# A helical minibinder against GIPC1

The target is a segment of the mouse PDZ domain-containing protein GIPC1, and the starting design is a minibinder of 94 residues in three helices.

Target sequence: GAMGDLPSAFEEKAIEKVDDLLESYMGIRDTELAATMVELGKDKRNPDELAEALDERLGDFAFPDEFVFDVWGAIGDAKVGRY

Starting design: GLREAIREQRDLVAKLREVIRQHIRDVREGRINERQARQRFRGAINIARRQLERAAEGLSEEEREEVLEEFDRLAEELMREVERLLREARRENN

This is the structural model for those sequences.
């Protein structure tokens, strides 16, 4: 089926890395939030589009720019198998 | 239910206190600056609040408001504590 029907190996790894970034930056993990961020970011063309999507979907989360950039990088690395 | 939401609130506040200690340690060790610590702690509050909202989904509107308002009050107190600890960390490094 399509990648969106079940988590692929890339999506599972991206979610794990984003969850690690949540813990590293914010000190608290949230796998559901990490999965949402990966879903929003996997089809974006650049980190600014990801930041905009996060603001639109998640509202009041005041994510630092460096965190959003790192999330974008983690998703991109996972797409190419760079874990 | 309400008992579980109150327990979740207590657990989240305890976790946020641990996060404060982590961020203050990071400032003392030079891994982040004071602005970054404040920003990261606000992010932690927002994540915790989202988790509490999920735990509160089964409550009446009145019960949900009570649980979330108390969390918001406690989070504001924690933010003030962060400011005190950052001031202390600044004095120790000078």

The binder lays helix 2 across the target. At one end, its Gln39 and Arg40 rest on target Pro64 and Tyr25. In the middle, its Ala44, Asn46 and Ile47 cover a hydrophobic patch formed by target Met26, Ile28, Leu33 and Phe61. At the other end, its Gln51 and Arg54 meet an acidic edge, target Asp30 and Glu32. From helix 1, binder Lys15 and Val19 touch target Ile28 and Gly27.

All structures and effects here come from computational prediction and assessment of the interface, not from measurement. Each step edits the reference, meaning the best design so far, and its edits carry forward only if it becomes the new reference.

## The two ends of helix 2 and the patch between

Step 1 changes glutamine 39 to arginine, arginine 40 to methionine and arginine 54 to alanine. Predicted affinity falls sharply. Binder Arg39 gains a salt bridge to target Glu66, and Met40 still lies against target Tyr25, but Ala54 gives up the bridges to target Asp30 and Glu32. That loss may dominate, even though binder Arg50 now pairs with target Asp30.

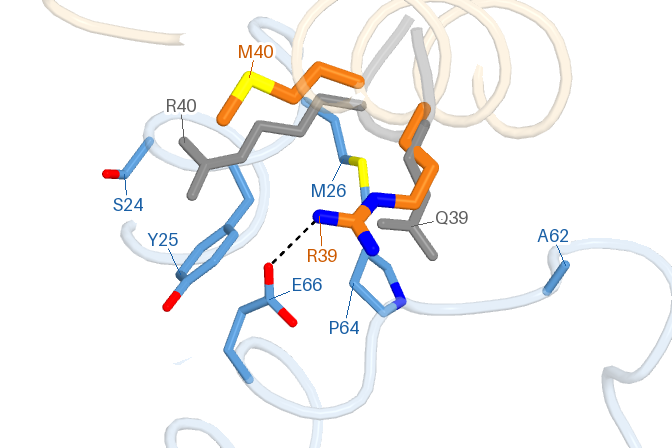
Arginine 40 to methionine and glutamine 39 to arginine near target Tyr25, Pro64 and Glu66, with old side chains gray, new ones orange and target residues blue. Here and below, any dashes link polar atoms that lie close in one sampled model; the text follows the consensus of the predictions, so the two can differ.

In step 2, leucine 12 to arginine, isoleucine 47 to proline and arginine 54 to tryptophan are predicted to diminish binding greatly. The variant cannot be placed reliably, so its contacts are unknown. Proline plausibly distorts helix 2 just where binder Ile47 covers target Met26, Ile28 and Leu33 in the reference.

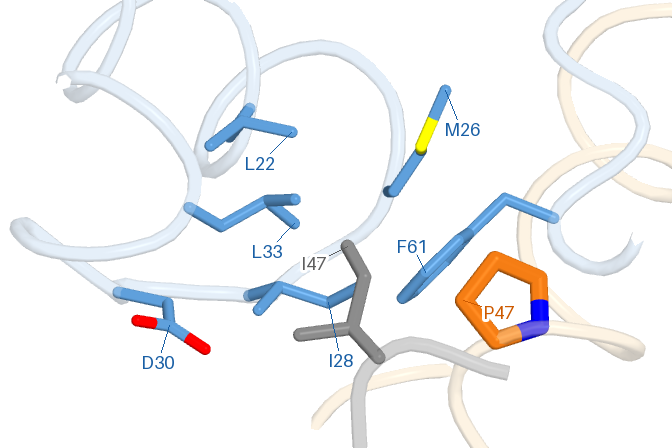
Isoleucine 47 to proline, with target Met26, Ile28, Leu33 and Phe61.

Step 3 takes glutamine 22 to tyrosine, glutamine 51 to arginine and arginine 54 to histidine, and predicted affinity falls steeply. Binder Tyr22 only grazes target Ser24. Binder Arg51 keeps the hydrogen bond to the backbone of target Arg29 but loses the one to Asp30, while His54 has no lasting partner. Histidine is shorter than arginine and mostly neutral, so it probably suits the acidic edge poorly.

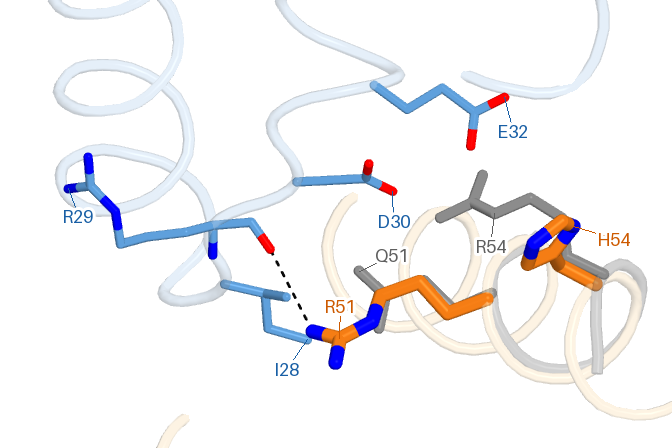
Glutamine 51 to arginine and arginine 54 to histidine, beside target Arg29, Asp30 and Glu32.

Step 4 combines arginine 40 to lysine, alanine 44 to proline and asparagine 46 to aspartate. The fall in predicted affinity is large. Binder Lys40 hardly reaches target Tyr25, and binder Gln39 leaves target Pro64. Positions 44 and 46 keep their partners, but proline may strain the helix, and a negative charge may be unwelcome against target Phe61.

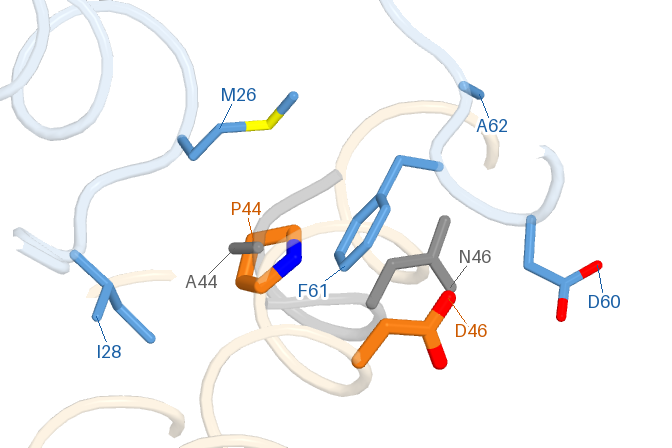
Asparagine 46 to aspartate and alanine 44 to proline, near target Met26, Asp60 and Phe61.

With lysine 15 to isoleucine, arginine 50 to tyrosine and glutamine 51 to tyrosine, step 5 is predicted to diminish binding severely. No dependable arrangement of the complex emerges. Two aromatic rings may crowd the acidic edge, but there are no contacts to confirm this.

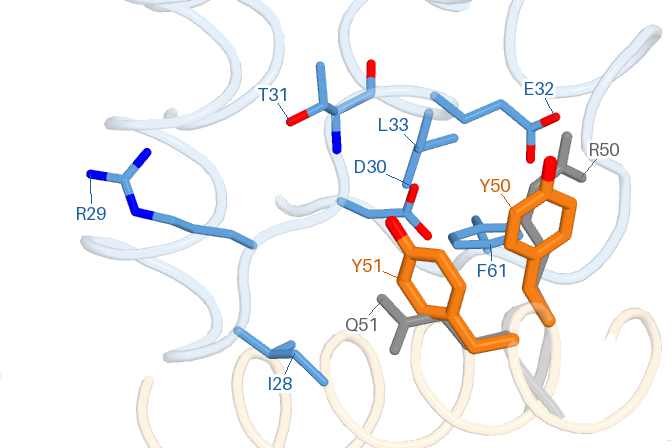
Glutamine 51 and arginine 50 each changed to tyrosine, overlaid on the reference pose near target Asp30, Glu32 and Leu33.

Step 6 changes arginine 40 to glutamate, alanine 44 to serine and alanine 48 to methionine. Predicted affinity falls. The contacts do not explain it: binder Ser44 adds a hydrogen bond to the backbone of target Met26, Met48 reaches target Ile28, and Glu40 stays on target Tyr25. Repulsion between the new glutamate and nearby target Glu66 is one possibility.

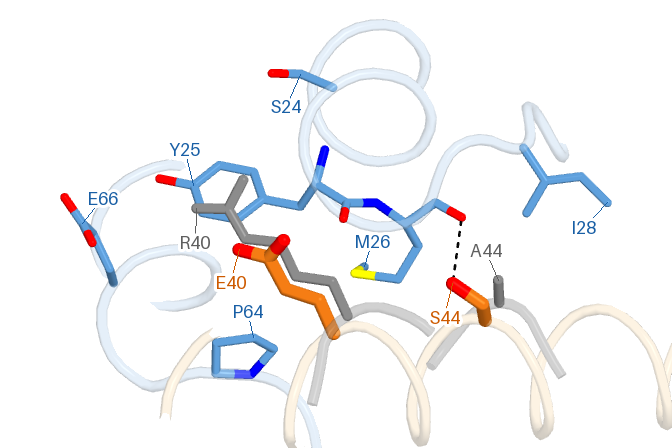
Arginine 40 to glutamate and alanine 44 to serine, with target Tyr25, Met26 and Glu66.

Step 7 tries leucine 12 to methionine, glutamine 51 to asparagine and arginine 54 to alanine, and predicted affinity falls far below the reference. Binder Met12 stays clear of the target. The shorter Asn51 still bonds to target Asp30 but misses the backbone of target Arg29, and Ala54 forms no salt bridges. As in steps 1 and 3, binder Arg50 picks up target Asp30, apparently without making up the difference.

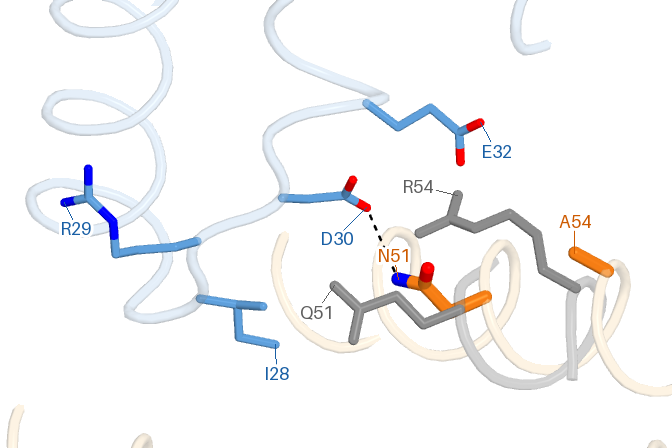
Glutamine 51 to asparagine and arginine 54 to alanine, beside target Arg29, Asp30 and Glu32.

## The surface around target Phe61 and Tyr25

Step 8 changes alanine 14 to proline, glycine 43 to threonine and asparagine 46 to alanine. Predicted affinity rises, and this design becomes the reference. Where binder Gly43 merely brushes target Met26, Thr43 nestles against target Met26, Phe61 and Phe63 and hydrogen-bonds to the backbone of target Phe61 and Ala62. Threonine offers both a methyl group for a hydrophobic hollow and a hydroxyl for exposed backbone.

Binder Ala46 stays on target Phe61, and Pro14 makes no lasting contact. Binder His23 and Gln39 also gain hydrogen bonds to the backbone of target Tyr25 and Ala62, respectively. Threonine is the likeliest source of the gain, though it is not tested alone.

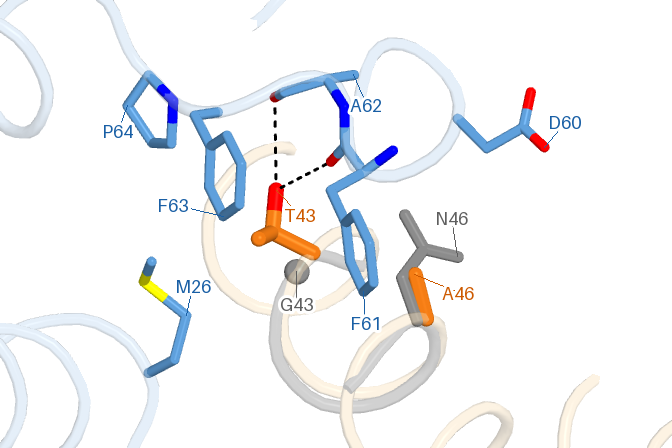
Glycine 43 to threonine and asparagine 46 to alanine, with target Met26, Phe61, Ala62 and Phe63.

In step 9, valine 19 to isoleucine, glutamine 36 to histidine and arginine 40 to valine are predicted to diminish binding. In the new reference, binder Arg40 both lies on target Tyr25 and bridges to target Glu66. Valine loses the bridge and most of the packing, and binder Ile47 slips off target Ile28. These losses may outweigh binder Ile19 reaching target Tyr25, while His36 remains peripheral.

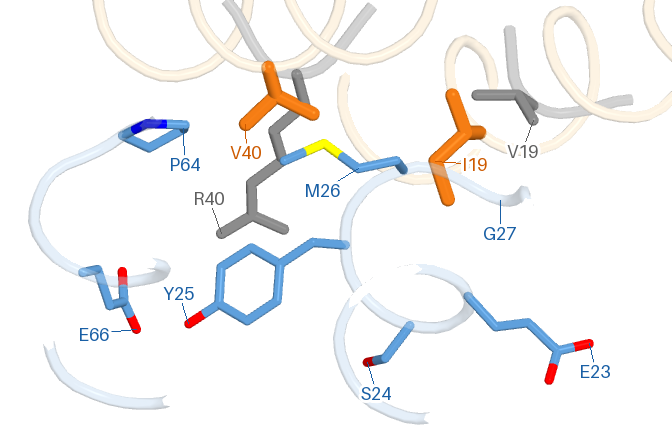
Valine 19 to isoleucine and arginine 40 to valine, near target Tyr25, Gly27 and Glu66.

Step 10 takes glutamine 36 to methionine, glutamine 39 to serine and arginine 40 to alanine. Predicted affinity falls. Binder Met36 gains packing against target Tyr25 and Pro64, and Ser39 preserves the contacts of glutamine. Suspicion therefore rests on binder Ala40, which is too short to cover target Tyr25 and has no charge to offer target Glu66.

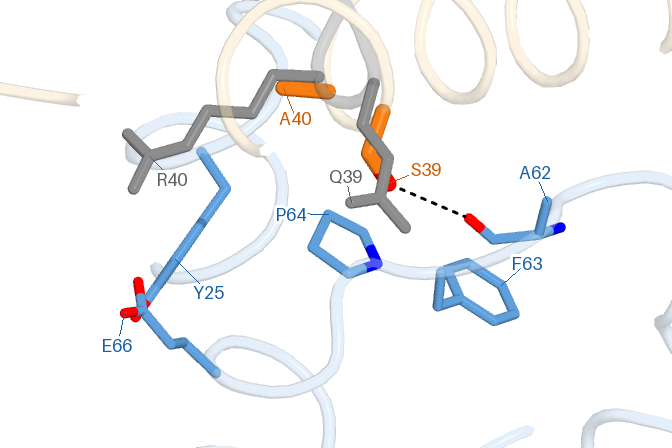
Glutamine 39 to serine and arginine 40 to alanine, with target Tyr25, Ala62, Pro64 and Glu66.

Arginine 40 to asparagine, alanine 46 to isoleucine and alanine 48 to leucine make up step 11, which is predicted to diminish binding. Binder Ile46 extends to target Asp60 and Leu48 to target Ile28. However, binder Asn40 loses target Glu66 and only skims Tyr25, and binder Gln39 loses its backbone hydrogen bond. Extra packing on the flanks again seems insufficient compensation.

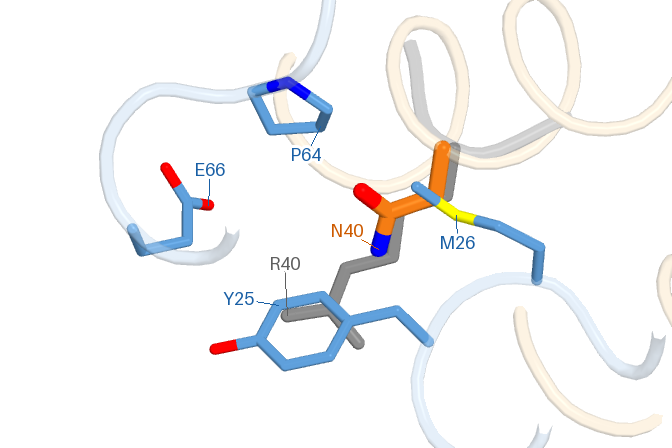
Arginine 40 to asparagine, near target Tyr25, Met26, Pro64 and Glu66.

Step 12 changes glutamine 36 to alanine, arginine 40 to serine and alanine 44 to glycine, and predicted affinity falls sharply. Binder Ser40 loses target Glu66 and largely releases Tyr25, while Gly44 scarcely meets target Met26. Binder Thr43 also loses its bond to target Phe61, and Arg54 its bridge to target Asp30. Smaller side chains and a flexible glycine may loosen the seating of the whole helix.

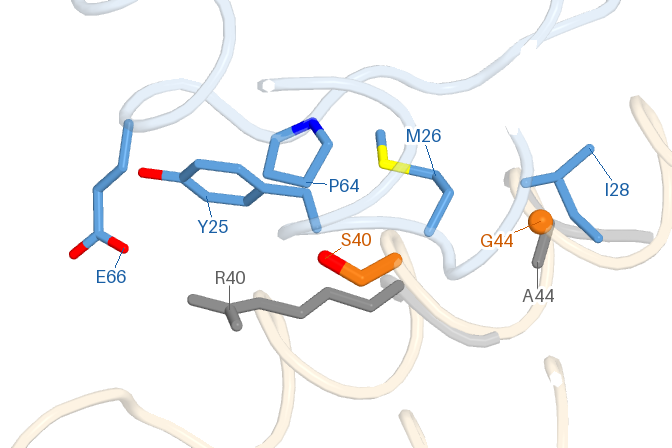
Arginine 40 to serine and alanine 44 to glycine, with target Tyr25, Met26 and Glu66.

## The patch around target Met26 and Ile28

Step 13 combines histidine 23 to phenylalanine, alanine 44 to leucine and alanine 48 to valine. Predicted affinity holds about level, and the reference stays. Binder Phe23 trades the backbone bond to target Tyr25 for packing on target Met26. Binder Leu44 adds contact with target Ile28, which Val48 only grazes, and binder Arg40 loses its salt bridge. Gains and losses appear to cancel.

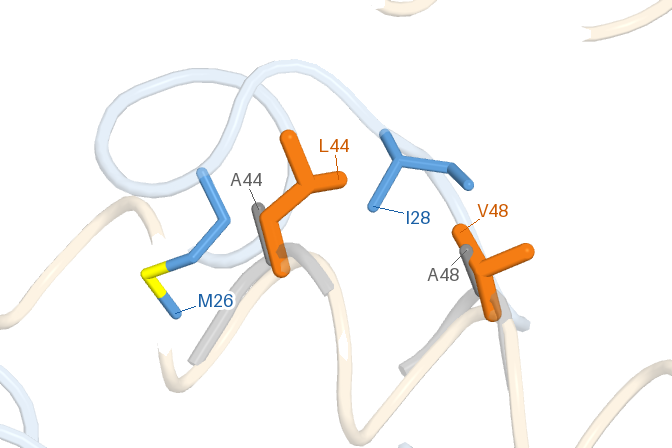
Alanine 44 to leucine and alanine 48 to valine, beside target Met26 and Ile28.

In step 14, glutamine 36 to methionine, alanine 44 to leucine and isoleucine 47 to valine bring a large fall in predicted affinity. Binder Met36 rests on target Glu66, and Leu44 makes the same contacts as in step 13. Binder Val47, one carbon smaller than isoleucine, no longer reaches target Met26, and binder Gln51 loses its bond to target Asp30. An underfilled center is a reasonable inference, though the edits are not separated.

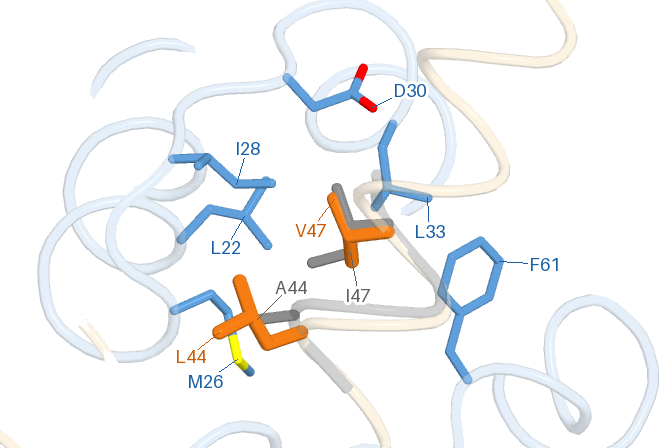
Isoleucine 47 to valine and alanine 44 to leucine, with target Met26, Ile28, Leu33 and Phe61.

Step 15 changes glutamine 39 to phenylalanine, alanine 44 to isoleucine and arginine 50 to valine. Together they are predicted to diminish binding greatly. The binder's position is too uncertain for contacts to explain why. Isoleucine and valine branch close to the backbone and may fit this helical face poorly.

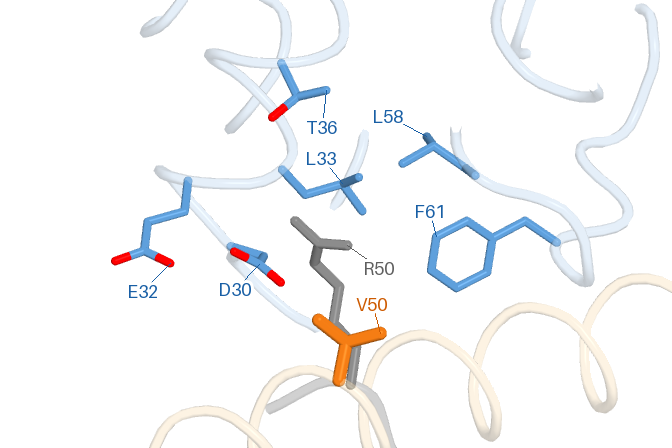
Arginine 50 to valine, near target Leu33, Thr36, Leu58 and Phe61.

Step 16 tries isoleucine 47 to methionine, alanine 48 to threonine and arginine 54 to lysine. Predicted affinity is essentially unchanged, so the edits are not kept. Binder Met47 retains isoleucine's hydrophobic partners and adds target Leu22, while Thr48 stays marginal. Binder Lys54 keeps the bridge to target Glu32 but not Asp30. The combination may be tolerated because it preserves both hydrophobic reach and positive charge.

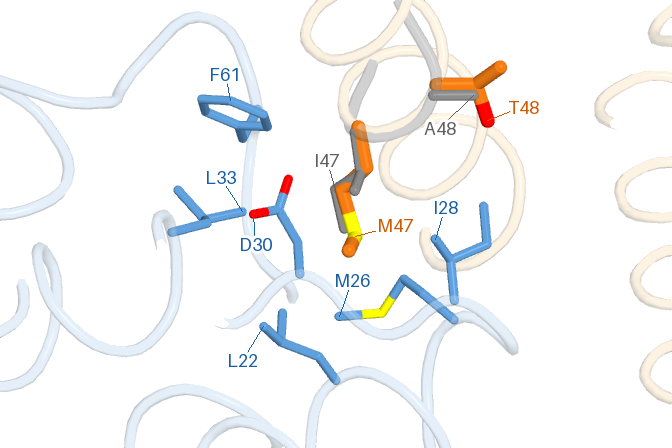
Isoleucine 47 to methionine and alanine 48 to threonine, with target Leu22, Met26 and Ile28.

## The rim of the interface and the outer surface

Step 17 takes arginine 7 to glutamine, arginine 50 to serine and glutamate 83 to aspartate. These edits are predicted to boost binding, and all pass into the new reference. Binder Arg50 lies against target Leu33 and Phe61, whereas Ser50 touches only Phe61. Binder positions 7 and 83 make no lasting contact, and Gln39 loses its backbone bond. The contacts leave the gain unexplained, although removing a bulky charge from a hydrophobic surface could help.

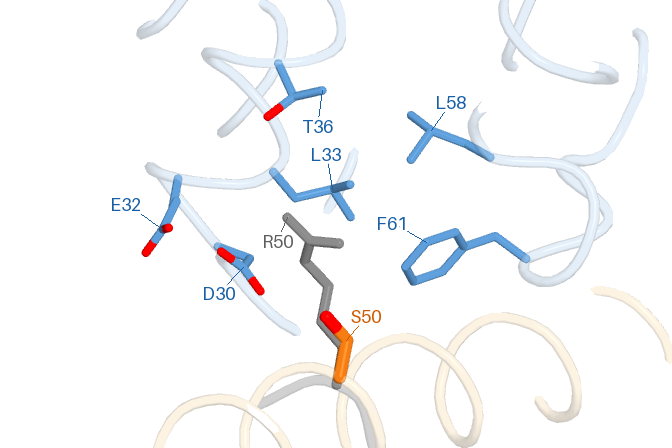
Arginine 50 to serine, near target Leu33, Thr36, Leu58 and Phe61.

Step 18 changes glutamate 63 to glutamine, glutamate 69 to arginine and glutamate 92 to aspartate. Predicted affinity hardly moves, and the reference stands. All three sit on binder helix 3 and engage the target neither before nor after, which probably accounts for the indifference.

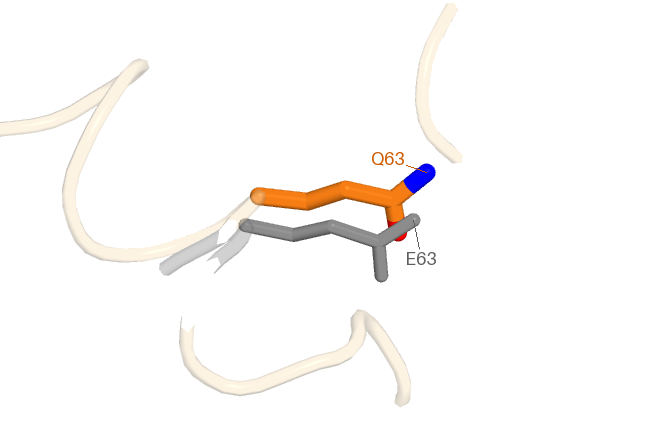
Glutamate 63 to glutamine on the binder, with no target residue near enough to draw.

In step 19, the edits are leucine 16 to glutamine, arginine 40 to threonine and arginine 54 to lysine. Predicted affinity falls steeply. Binder Gln16 gains a hydrogen bond to the backbone of target Met26, but binder Ile47 loses its packing on that residue. Binder Thr40 gives up target Glu66 and most of Tyr25, and Lys54 bridges only to target Glu32. Since lysine is tolerated in step 16, the other edits look more suspect, although methionine could have masked a cost there.

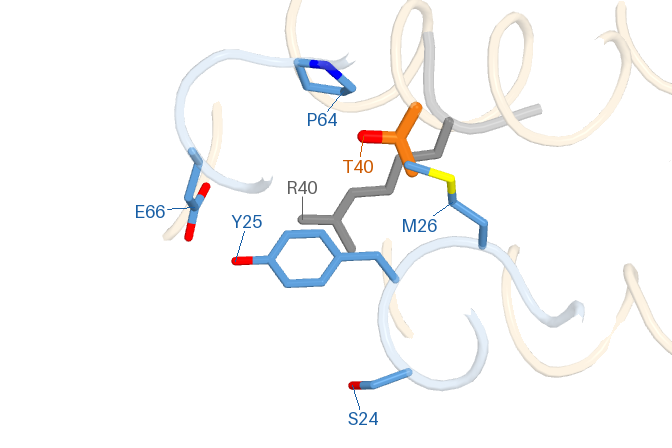
Arginine 40 to threonine, with target Tyr25, Met26, Pro64 and Glu66.

## The interface as a whole

The best design is the one from step 17. It carries Pro14, Thr43 and Ala46 from step 8, together with Gln7, Ser50 and Asp83. Its predicted affinity is far above that of the start, and its interface is modelled with confidence.

Final design: GLREAIQEQRDLVPKLREVIRQHIRDVREGRINERQARQRFRTAIAIARSQLERAAEGLSEEEREEVLEEFDRLAEELMREVDRLLREARRENN

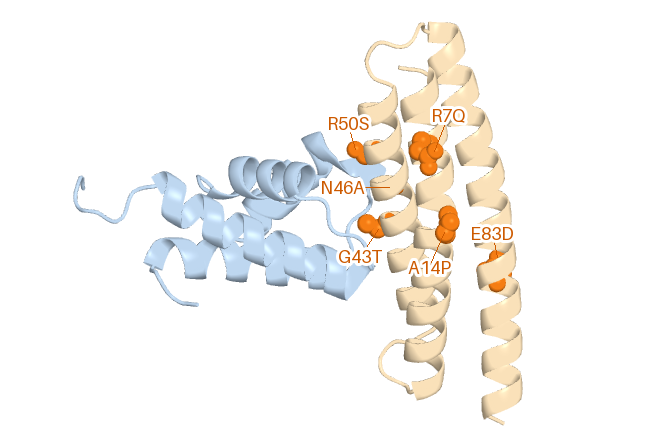
The final complex, with the target pale blue, the binder pale orange and side chains that differ from the start as orange spheres.

The predictions favor a helix with a hydrophobic center and a positive charge toward each end. At the center, binder position 47 needs a nonpolar side chain long enough to reach target Met26, such as isoleucine or perhaps methionine. Threonine suits position 43, where it can both pack and bond to the target backbone. Small residues at binder positions 44, 46 and 50 complete this face, and added bulk at 44 or 48 shows no net benefit in the combinations tried.

At one end, the predictions favor binder Arg40 against target Tyr25 and Glu66: every variant replacing it fares worse, though always alongside other edits. At the other, they favor binder Gln51, which bonds to both target Asp30 and the Arg29 backbone, and a long positive side chain at 54, preferably arginine, facing target Glu32. They argue against proline in the contacting stretch of helix 2, glycine at 44, a shorter side chain at 47, and giving up the polar anchors for extra packing at the rim.